# An antibody Fv against the molybdopterin synthase sulfur carrier subunit

The starting design was an antibody Fv modelled against the molybdopterin synthase sulfur carrier subunit from jawed vertebrates. All structures and effects on binding were computed rather than measured.

Target: MCGSVVFFFSRPRSPDRRLFPAQVSVLYFARSAELAGLRCETLSVPRQITSLQLWEEIVKIHPRLAVIRDQVVFAVQQEYVLLGDQLLVLQPGDEVAIIPPISGG

Starting design, numbered sequentially along each chain: VH: EVQLVESGGALVQPGRSLRLSCAASGFTKGLSAEHWVRQAPGKGLEWVSGIIEIWNKIGYADSVKGRFTISRDNAKNSLYLQVNSLRAEDTALYYCVKRVWKLNIEELGIKIHDYWGQGTLVTVSS VL: DIVMTQFPLSLPVTPGEPASISCRSSQSLLYDGVEDALDWYLQKPGQSPQLLIYLASNRASGVPDRFSGSGSGTDFTLKISRVEAEDVGVYYCMQSLGGNTFGQGTRLEIK

Computed backbone of the complex, before any changes:
Amino acid sequence: MCGSVVFFFSRPRSPDRRLFPAQVSVLYFARSAELAGLRCETLSVPRQITSLQLWEEIVKIHPRLAVIRDQVVFAVQQEYVLLGDQLLVLQPGDEVAIIPPISGG
Amino acid sequence: EVQLVESGGALVQPGRSLRLSCAASGFTKGLSAEHWVRQAPGKGLEWVSGIIEIWNKIGYADSVKGRFTISRDNAKNSLYLQVNSLRAEDTALYYCVKRVWKLNIEELGIKIHDYWGQGTLVTVSS
Amino acid sequence: DIVMTQFPLSLPVTPGEPASISCRSSQSLLYDGVEDALDWYLQKPGQSPQLLIYLASNRASGVPDRFSGSGSGTDFTLKISRVEAEDVGVYYCMQSLGGNTFGQGTRLEIK
């Protein structure tokens, strides 16, 4: 585990286990690590969240990442995901890689 | 087992057109770019055109801009190069190349794997 | 276009001796302050090219550790610590920062 734990959302008034956040590792590859100022961290995120919503929460923590928004790719659960309405169903211990635009294209 | 198979090369007169094809098999879904690279007989390598699969981002060498068009058919997992207004200097063996970026989680780095076909020969002669 | 210049263009080598090939770009290949977009390829006689080194210094899978890449910015070097007969062929550097451009090639031969 690397980085600090960050809660994205307030806890509900009555616990609903489906709403409790998952602790996930966010991995910043290449330029995204420079922009974030670290290579990895642990974040507490909703178990169900769109890729765009997850990105927006990450940018709140690391505002410099906004410059790669239009070309960033997530890698999660062995799948590559663009930012959008695609729903992610995250589990504790999942890894989310932030992959910036890559030269050689 | 991964495989790239080019086809469509032929002997043609200047000013004619061809469509080159590259059929890919055995690849898993991933972050990749596909390219056409050509080699004139006895000469070095020249990049012609490329496409980054996930963004459909396309580039062309200055020598072919406006004459060549790269495209993909995702259903057939095939890459194409439409080569128009062919000139003698376009004579070459045309390689299909697939570059795969694989994440190295342990090092937080990116590993690159290149796959090359055997090429398809285009000869432009009057 | 970014111009890639290789030196030497022909490199006769005695087996067991080291070899060094230089590549210079017309502009810095440093991508976003992180990585140099410079690759090295070998084309053995009668074969398709194969990737040796990517991003200046990383060996591709299956490439022997006698091959190493170094350099940054505009100046890059491929070294072979002990040349073997199977290393014969033409070596190309390639930039992938803006478009893609190959160097002219360096023909490595056993003398």

In CDR-H3, heavy-chain L103, I105, L108 and I110 gathered around target F29, on a strand. Heavy-chain L31, I54 and W55 covered a patch including target V73, Y80 and L82. Both chains met the target's C-terminal tail, P101 to G105, and light-chain D32 formed a salt bridge with target R31.

## Heavy-chain I52Q and N104D

Introduced into the starting design, heavy-chain I52Q and N104D produced no net change in predicted binding, and neither was kept. Glutamine lay against target G105 as isoleucine had, while aspartate, like asparagine, only grazed target F29.

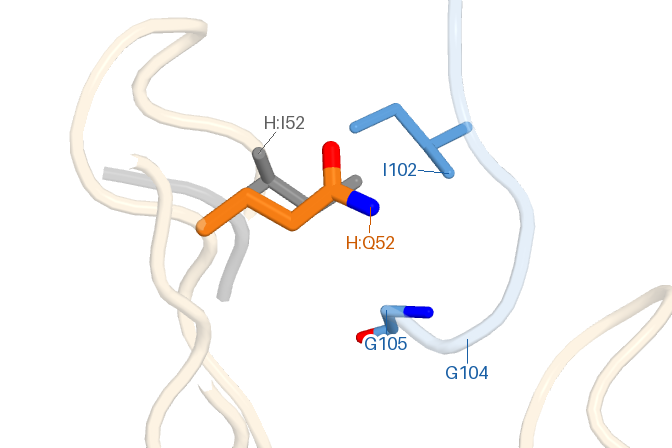
Heavy-chain I52Q, old side chain gray and new orange, with target I102, G104 and G105 in blue. Here and below, any dashes link polar atoms that lie close in one sampled model; the text counts only contacts that most of the models share.

## Heavy-chain N104W and G109E, light-chain D32Y

Engineered together, heavy-chain N104W and G109E and light-chain D32Y tightened predicted binding, giving a new incumbent (the best design so far). The CDR-L1 tyrosine traded aspartate's salt bridge with target R31 for packing against target Q71 and P101. Aromatic rings stack well on proline, which may have helped. The heavy-chain positions stayed peripheral, but their contribution could not be separated.

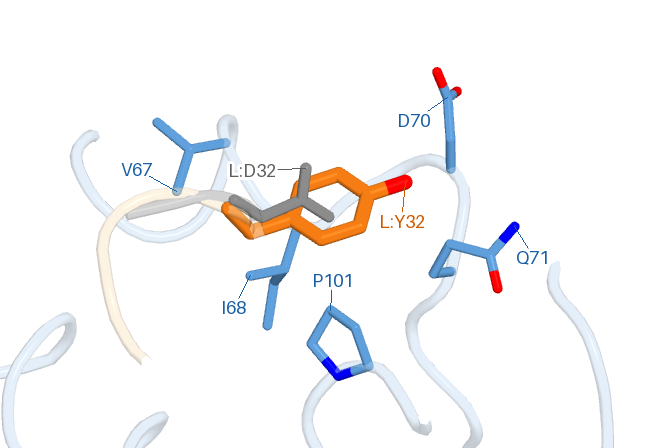
Light-chain D32Y, the old binder overlaid on the new pose, with target V67, I68, Q71 and P101.

## Heavy-chain I54S and L108E, light-chain L55S

The predicted outcome of heavy-chain I54S and L108E with light-chain L55S was a large loss of binding, with no reliable placement. The isoleucine had covered target V73, Y80 and L82, and heavy-chain L108 had met target L27, F29 and R39. Polar replacements probably suited these largely hydrophobic patches poorly. Light-chain L55 had only skimmed the tail.

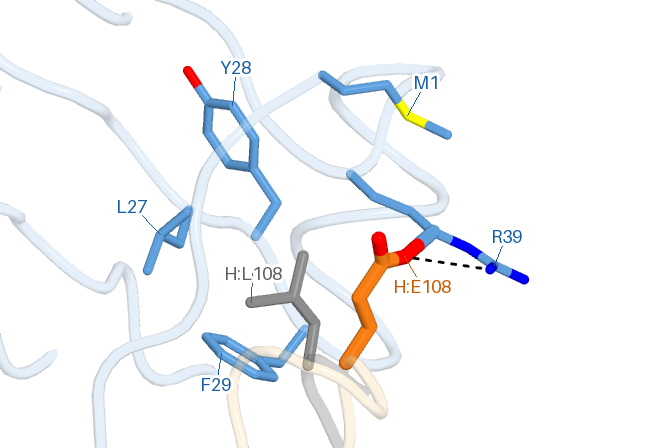
Heavy-chain L108E with target L27, F29 and R39.

## Heavy-chain I54Q and L108Y, light-chain Y31F

Introduced into the incumbent, heavy-chain I54Q and L108Y with light-chain Y31F produced a loss in predicted binding. Glutamine surrendered most of isoleucine's packing, and tyrosine reached target C40 but left F29. Phenylalanine kept the existing tail contacts, making the heavy-chain edits the likelier cause.

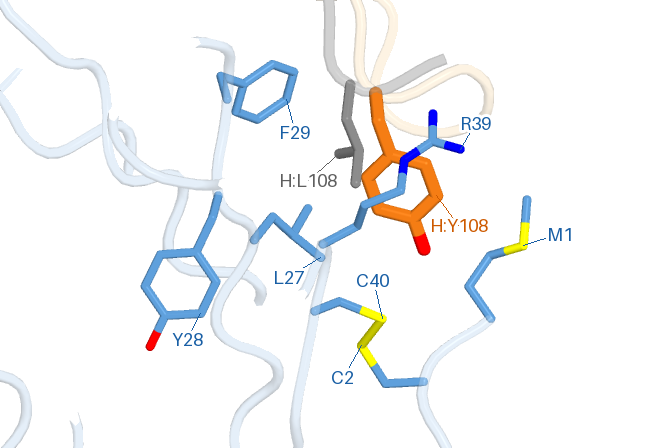
Heavy-chain L108Y with target L27, F29, R39 and C40.

## Heavy-chain L31N, L103Y and E107K

Built into the incumbent, heavy-chain L31N, L103Y and E107K greatly loosened predicted binding, leaving no dependable complex. Both leucines had rested against target Y80, where added polarity or bulk may have fitted badly. The glutamate had bonded through its backbone to target R39, whose positive charge could repel lysine.

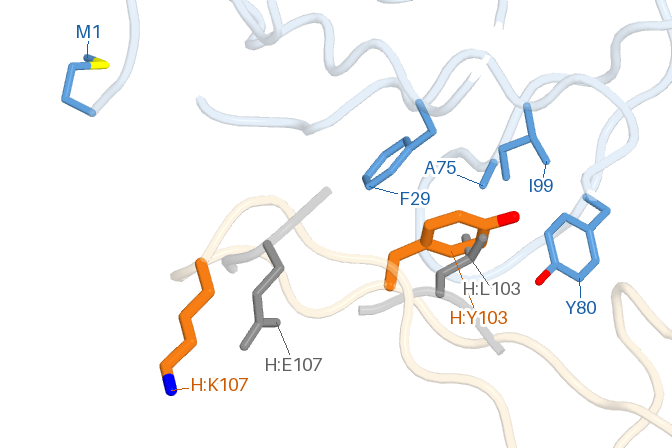
Heavy-chain L103Y and E107K with target F29, Y80 and I99.

## Heavy-chain I52Q and W101L

The computed outcome of heavy-chain I52Q and W101L was a loss of binding. Glutamine shifted contact from target G104 to G105. Leucine still touched target I102, but heavy-chain W55 lost target Q71 and I102. Since I52Q had been tolerated earlier, removing the broad tryptophan ring was the more plausible cause.

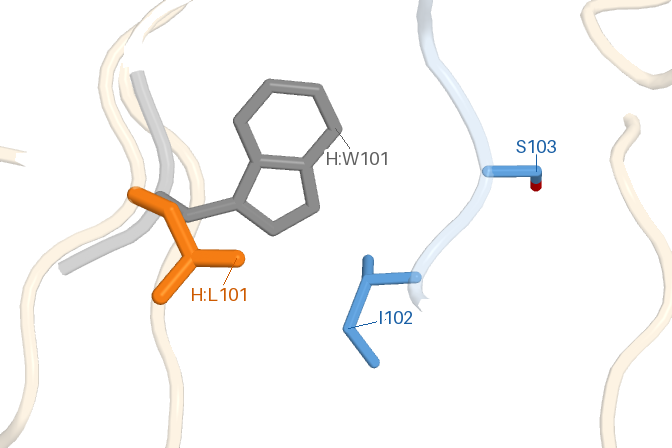
Heavy-chain W101L with target I102 and S103.

## Light-chain E35D and S96A

Placed in the incumbent, light-chain E35D and S96A produced no net change in modelled binding and were not retained. Aspartate preserved glutamate's salt bridge with target R31. Alanine replaced serine's hydrogen bond to target S103 with packing and kept the backbone bond to target G104, suggesting that the hydroxyl was dispensable.

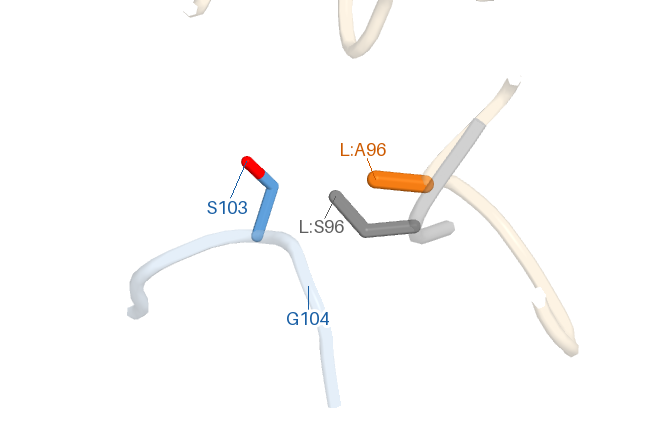
Light-chain S96A with target S103 and G104.

## Heavy-chain W55Y, light-chain Y32N

Engineered into the incumbent, heavy-chain W55Y and light-chain Y32N tightened predicted binding, and both were carried forward. The CDR-H2 tyrosine retained tryptophan's packing against target Q71, V73, L82 and I102, adding hydrogen bonds to the backbone of Q71 and I102. Its hydroxyl, able both to donate and to accept, probably outweighed the light chain's lost packing against target Q71 and P101.

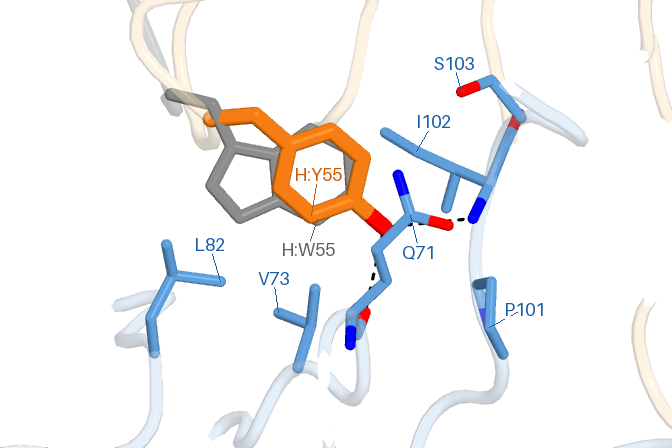
Heavy-chain W55Y with target Q71, V73, L82 and I102.

## Heavy-chain I52Q, Y55W and I105P

The outcome of heavy-chain I52Q, Y55W and I105P was a large predicted loss of binding. Glutamine reached target G105, but tryptophan forfeited tyrosine's backbone bonds, and proline nearly lost isoleucine's contact with target F29. Either loss could have mattered.

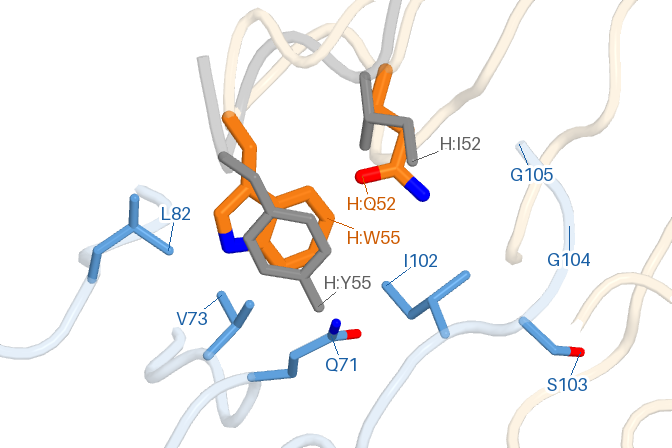
Heavy-chain Y55W and I52Q with target Q71, V73, I102 and G105.

## Heavy-chain Y55W and E106K, light-chain L97R

Introduced together, heavy-chain Y55W and E106K and light-chain L97R produced a steep loss in computed binding. Tryptophan again lacked the bonds to target Q71 and I102, the most evident explanation. The other positions made no lasting target contact before or after, though their added positive charge might have acted indirectly.

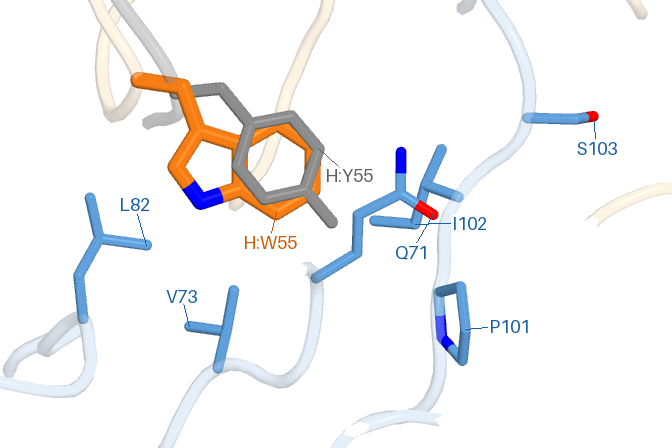
Heavy-chain Y55W with target Q71, V73, L82 and I102.

## Heavy-chain I52Q and L103P

Built into the incumbent, heavy-chain I52Q and L103P loosened predicted binding. Glutamine again met target G105. Leucine had spanned target F29, Y80 and I99, whereas proline reached only F29, probably leaving that hydrophobic surface underfilled.

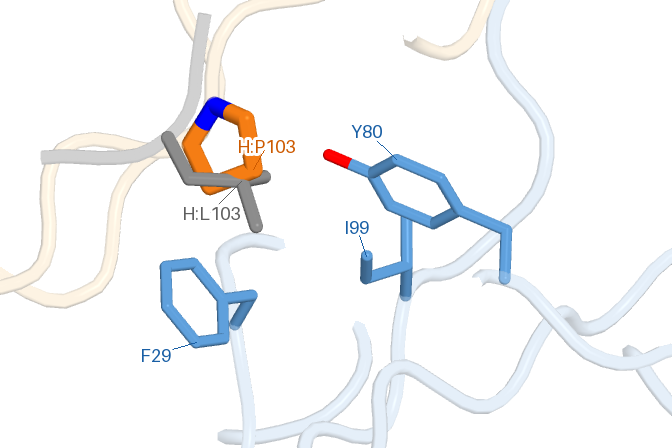
Heavy-chain L103P with target F29, Y80 and I99.

## Heavy-chain L31I, Y55S and L103V

The predicted outcome of heavy-chain L31I, Y55S and L103V was a severe loss of binding, without a trustworthy pose. Serine removed the ring that had lain against target V73 and L82, while β-branched residues replaced both leucines beside target Y80. Packing plausibly suffered in several places.

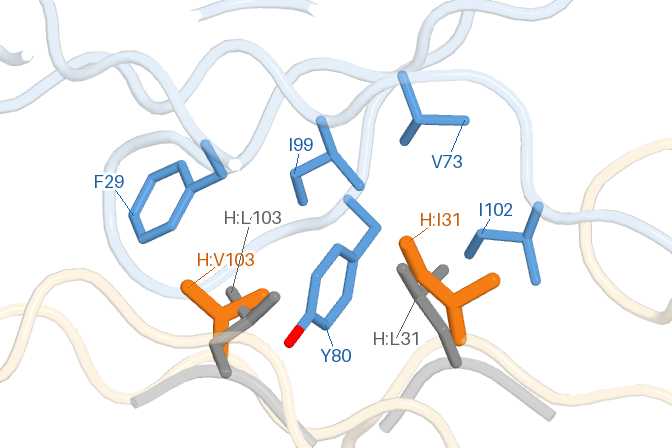
Heavy-chain L31I and L103V with target F29, Y80, I99 and I102.

## Heavy-chain W101I and L103I, light-chain Y31Q

Introduced into the incumbent, heavy-chain W101I and L103I with light-chain Y31Q produced a large loss in modelled binding. Both isoleucines kept their predecessors' partners. However, glutamine lost tyrosine's packing against target P101 and S103, and heavy-chain Y55 lost its bond to target I102, suggesting a poorer fit around the tail.

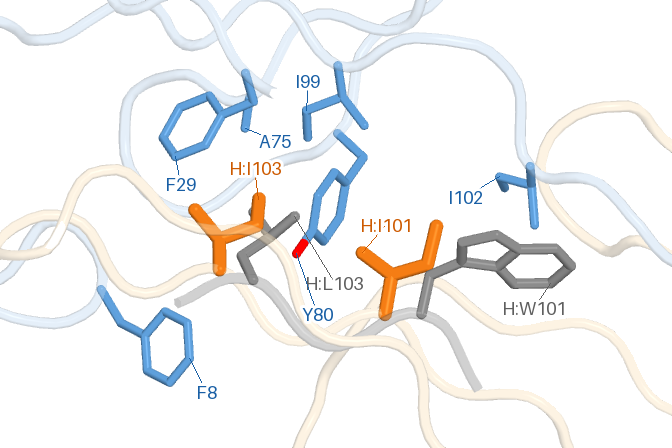
Heavy-chain L103I and W101I with target F29, Y80, I99 and I102.

## Heavy-chain L108I, light-chain L97A

Engineered into the incumbent, heavy-chain L108I and light-chain L97A tightened predicted binding, and both were kept. Isoleucine retained target L27, F29 and R39, added C40, and exchanged a backbone hydrogen bond with A30 for one to R39. Light-chain position 97 stayed out of steady contact, so the broader packing was the likelier explanation, although this step did not isolate it.

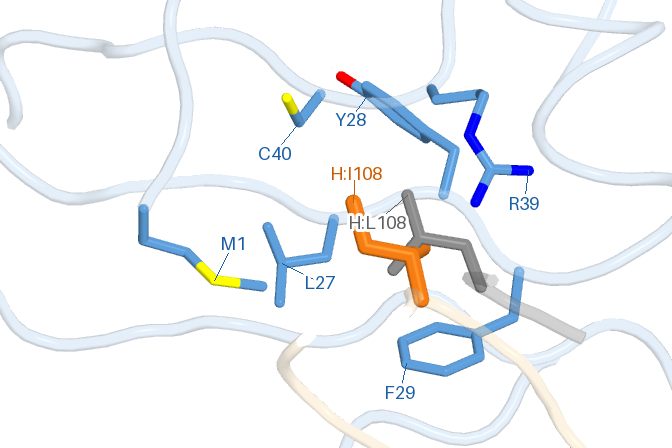
Heavy-chain L108I with target L27, F29, R39 and C40.

## Heavy-chain L31I and Y55W, light-chain A97R

The computed outcome of heavy-chain L31I and Y55W with light-chain A97R was a large loss of binding. Isoleucine kept target Y80 but exchanged V73 and I102 for I99, and arginine found no stable partner. Tryptophan again lacked tyrosine's bonds to the target backbone, a likely contributor.

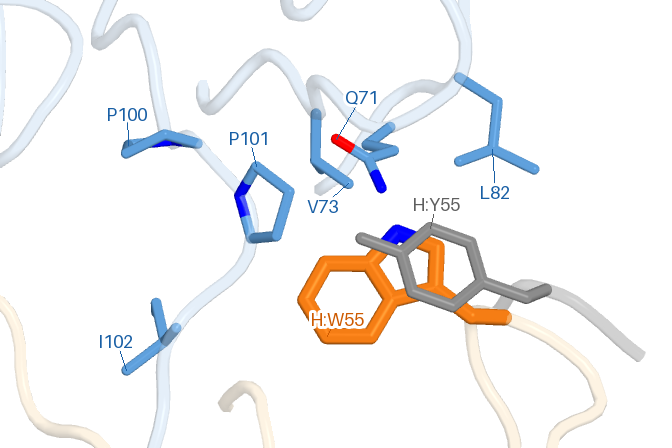
Heavy-chain Y55W with target Q71, V73, P101 and I102.

## The resulting design

The best design combined heavy-chain W55Y, N104W, L108I and G109E with light-chain D32N and L97A, and was predicted to bind far better than the start.

Final sequence: VH: EVQLVESGGALVQPGRSLRLSCAASGFTKGLSAEHWVRQAPGKGLEWVSGIIEIYNKIGYADSVKGRFTISRDNAKNSLYLQVNSLRAEDTALYYCVKRVWKLWIEEIEIKIHDYWGQGTLVTVSS VL: DIVMTQFPLSLPVTPGEPASISCRSSQSLLYNGVEDALDWYLQKPGQSPQLLIYLASNRASGVPDRFSGSGSGTDFTLKISRVEAEDVGVYYCMQSAGGNTFGQGTRLEIK

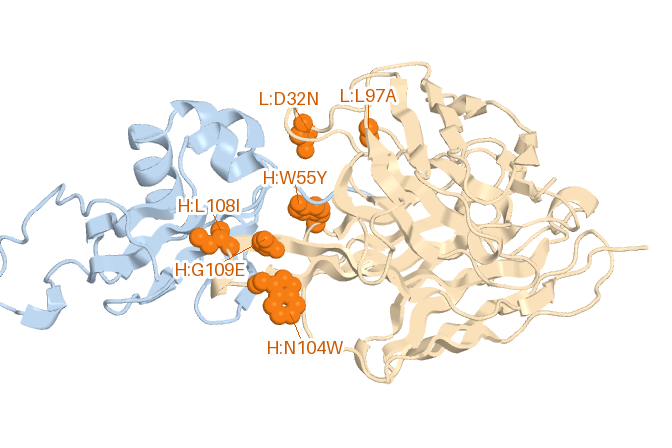
The final complex, target pale blue and binder pale orange, with side chains that differ from the start as orange spheres.

## What this target wants

The predictions favored tyrosine at heavy-chain 55, packing against target V73 and L82 while bonding to the backbone of Q71 and I102. They favored aliphatic side chains over the target's hydrophobic strands: heavy-chain L31, I54 and L103 around target Y80, and heavy-chain I108 beside target L27 and F29. Along the tail, they preferred aromatic rings at heavy-chain 101 and light-chain 31.

They disfavored replacing heavy-chain Y55 with tryptophan or serine, placing polar residues at heavy-chain 31, 54 or 108, and reshaping heavy-chain L103, even conservatively. Because every step combined edits, each of these preferences remained an inference.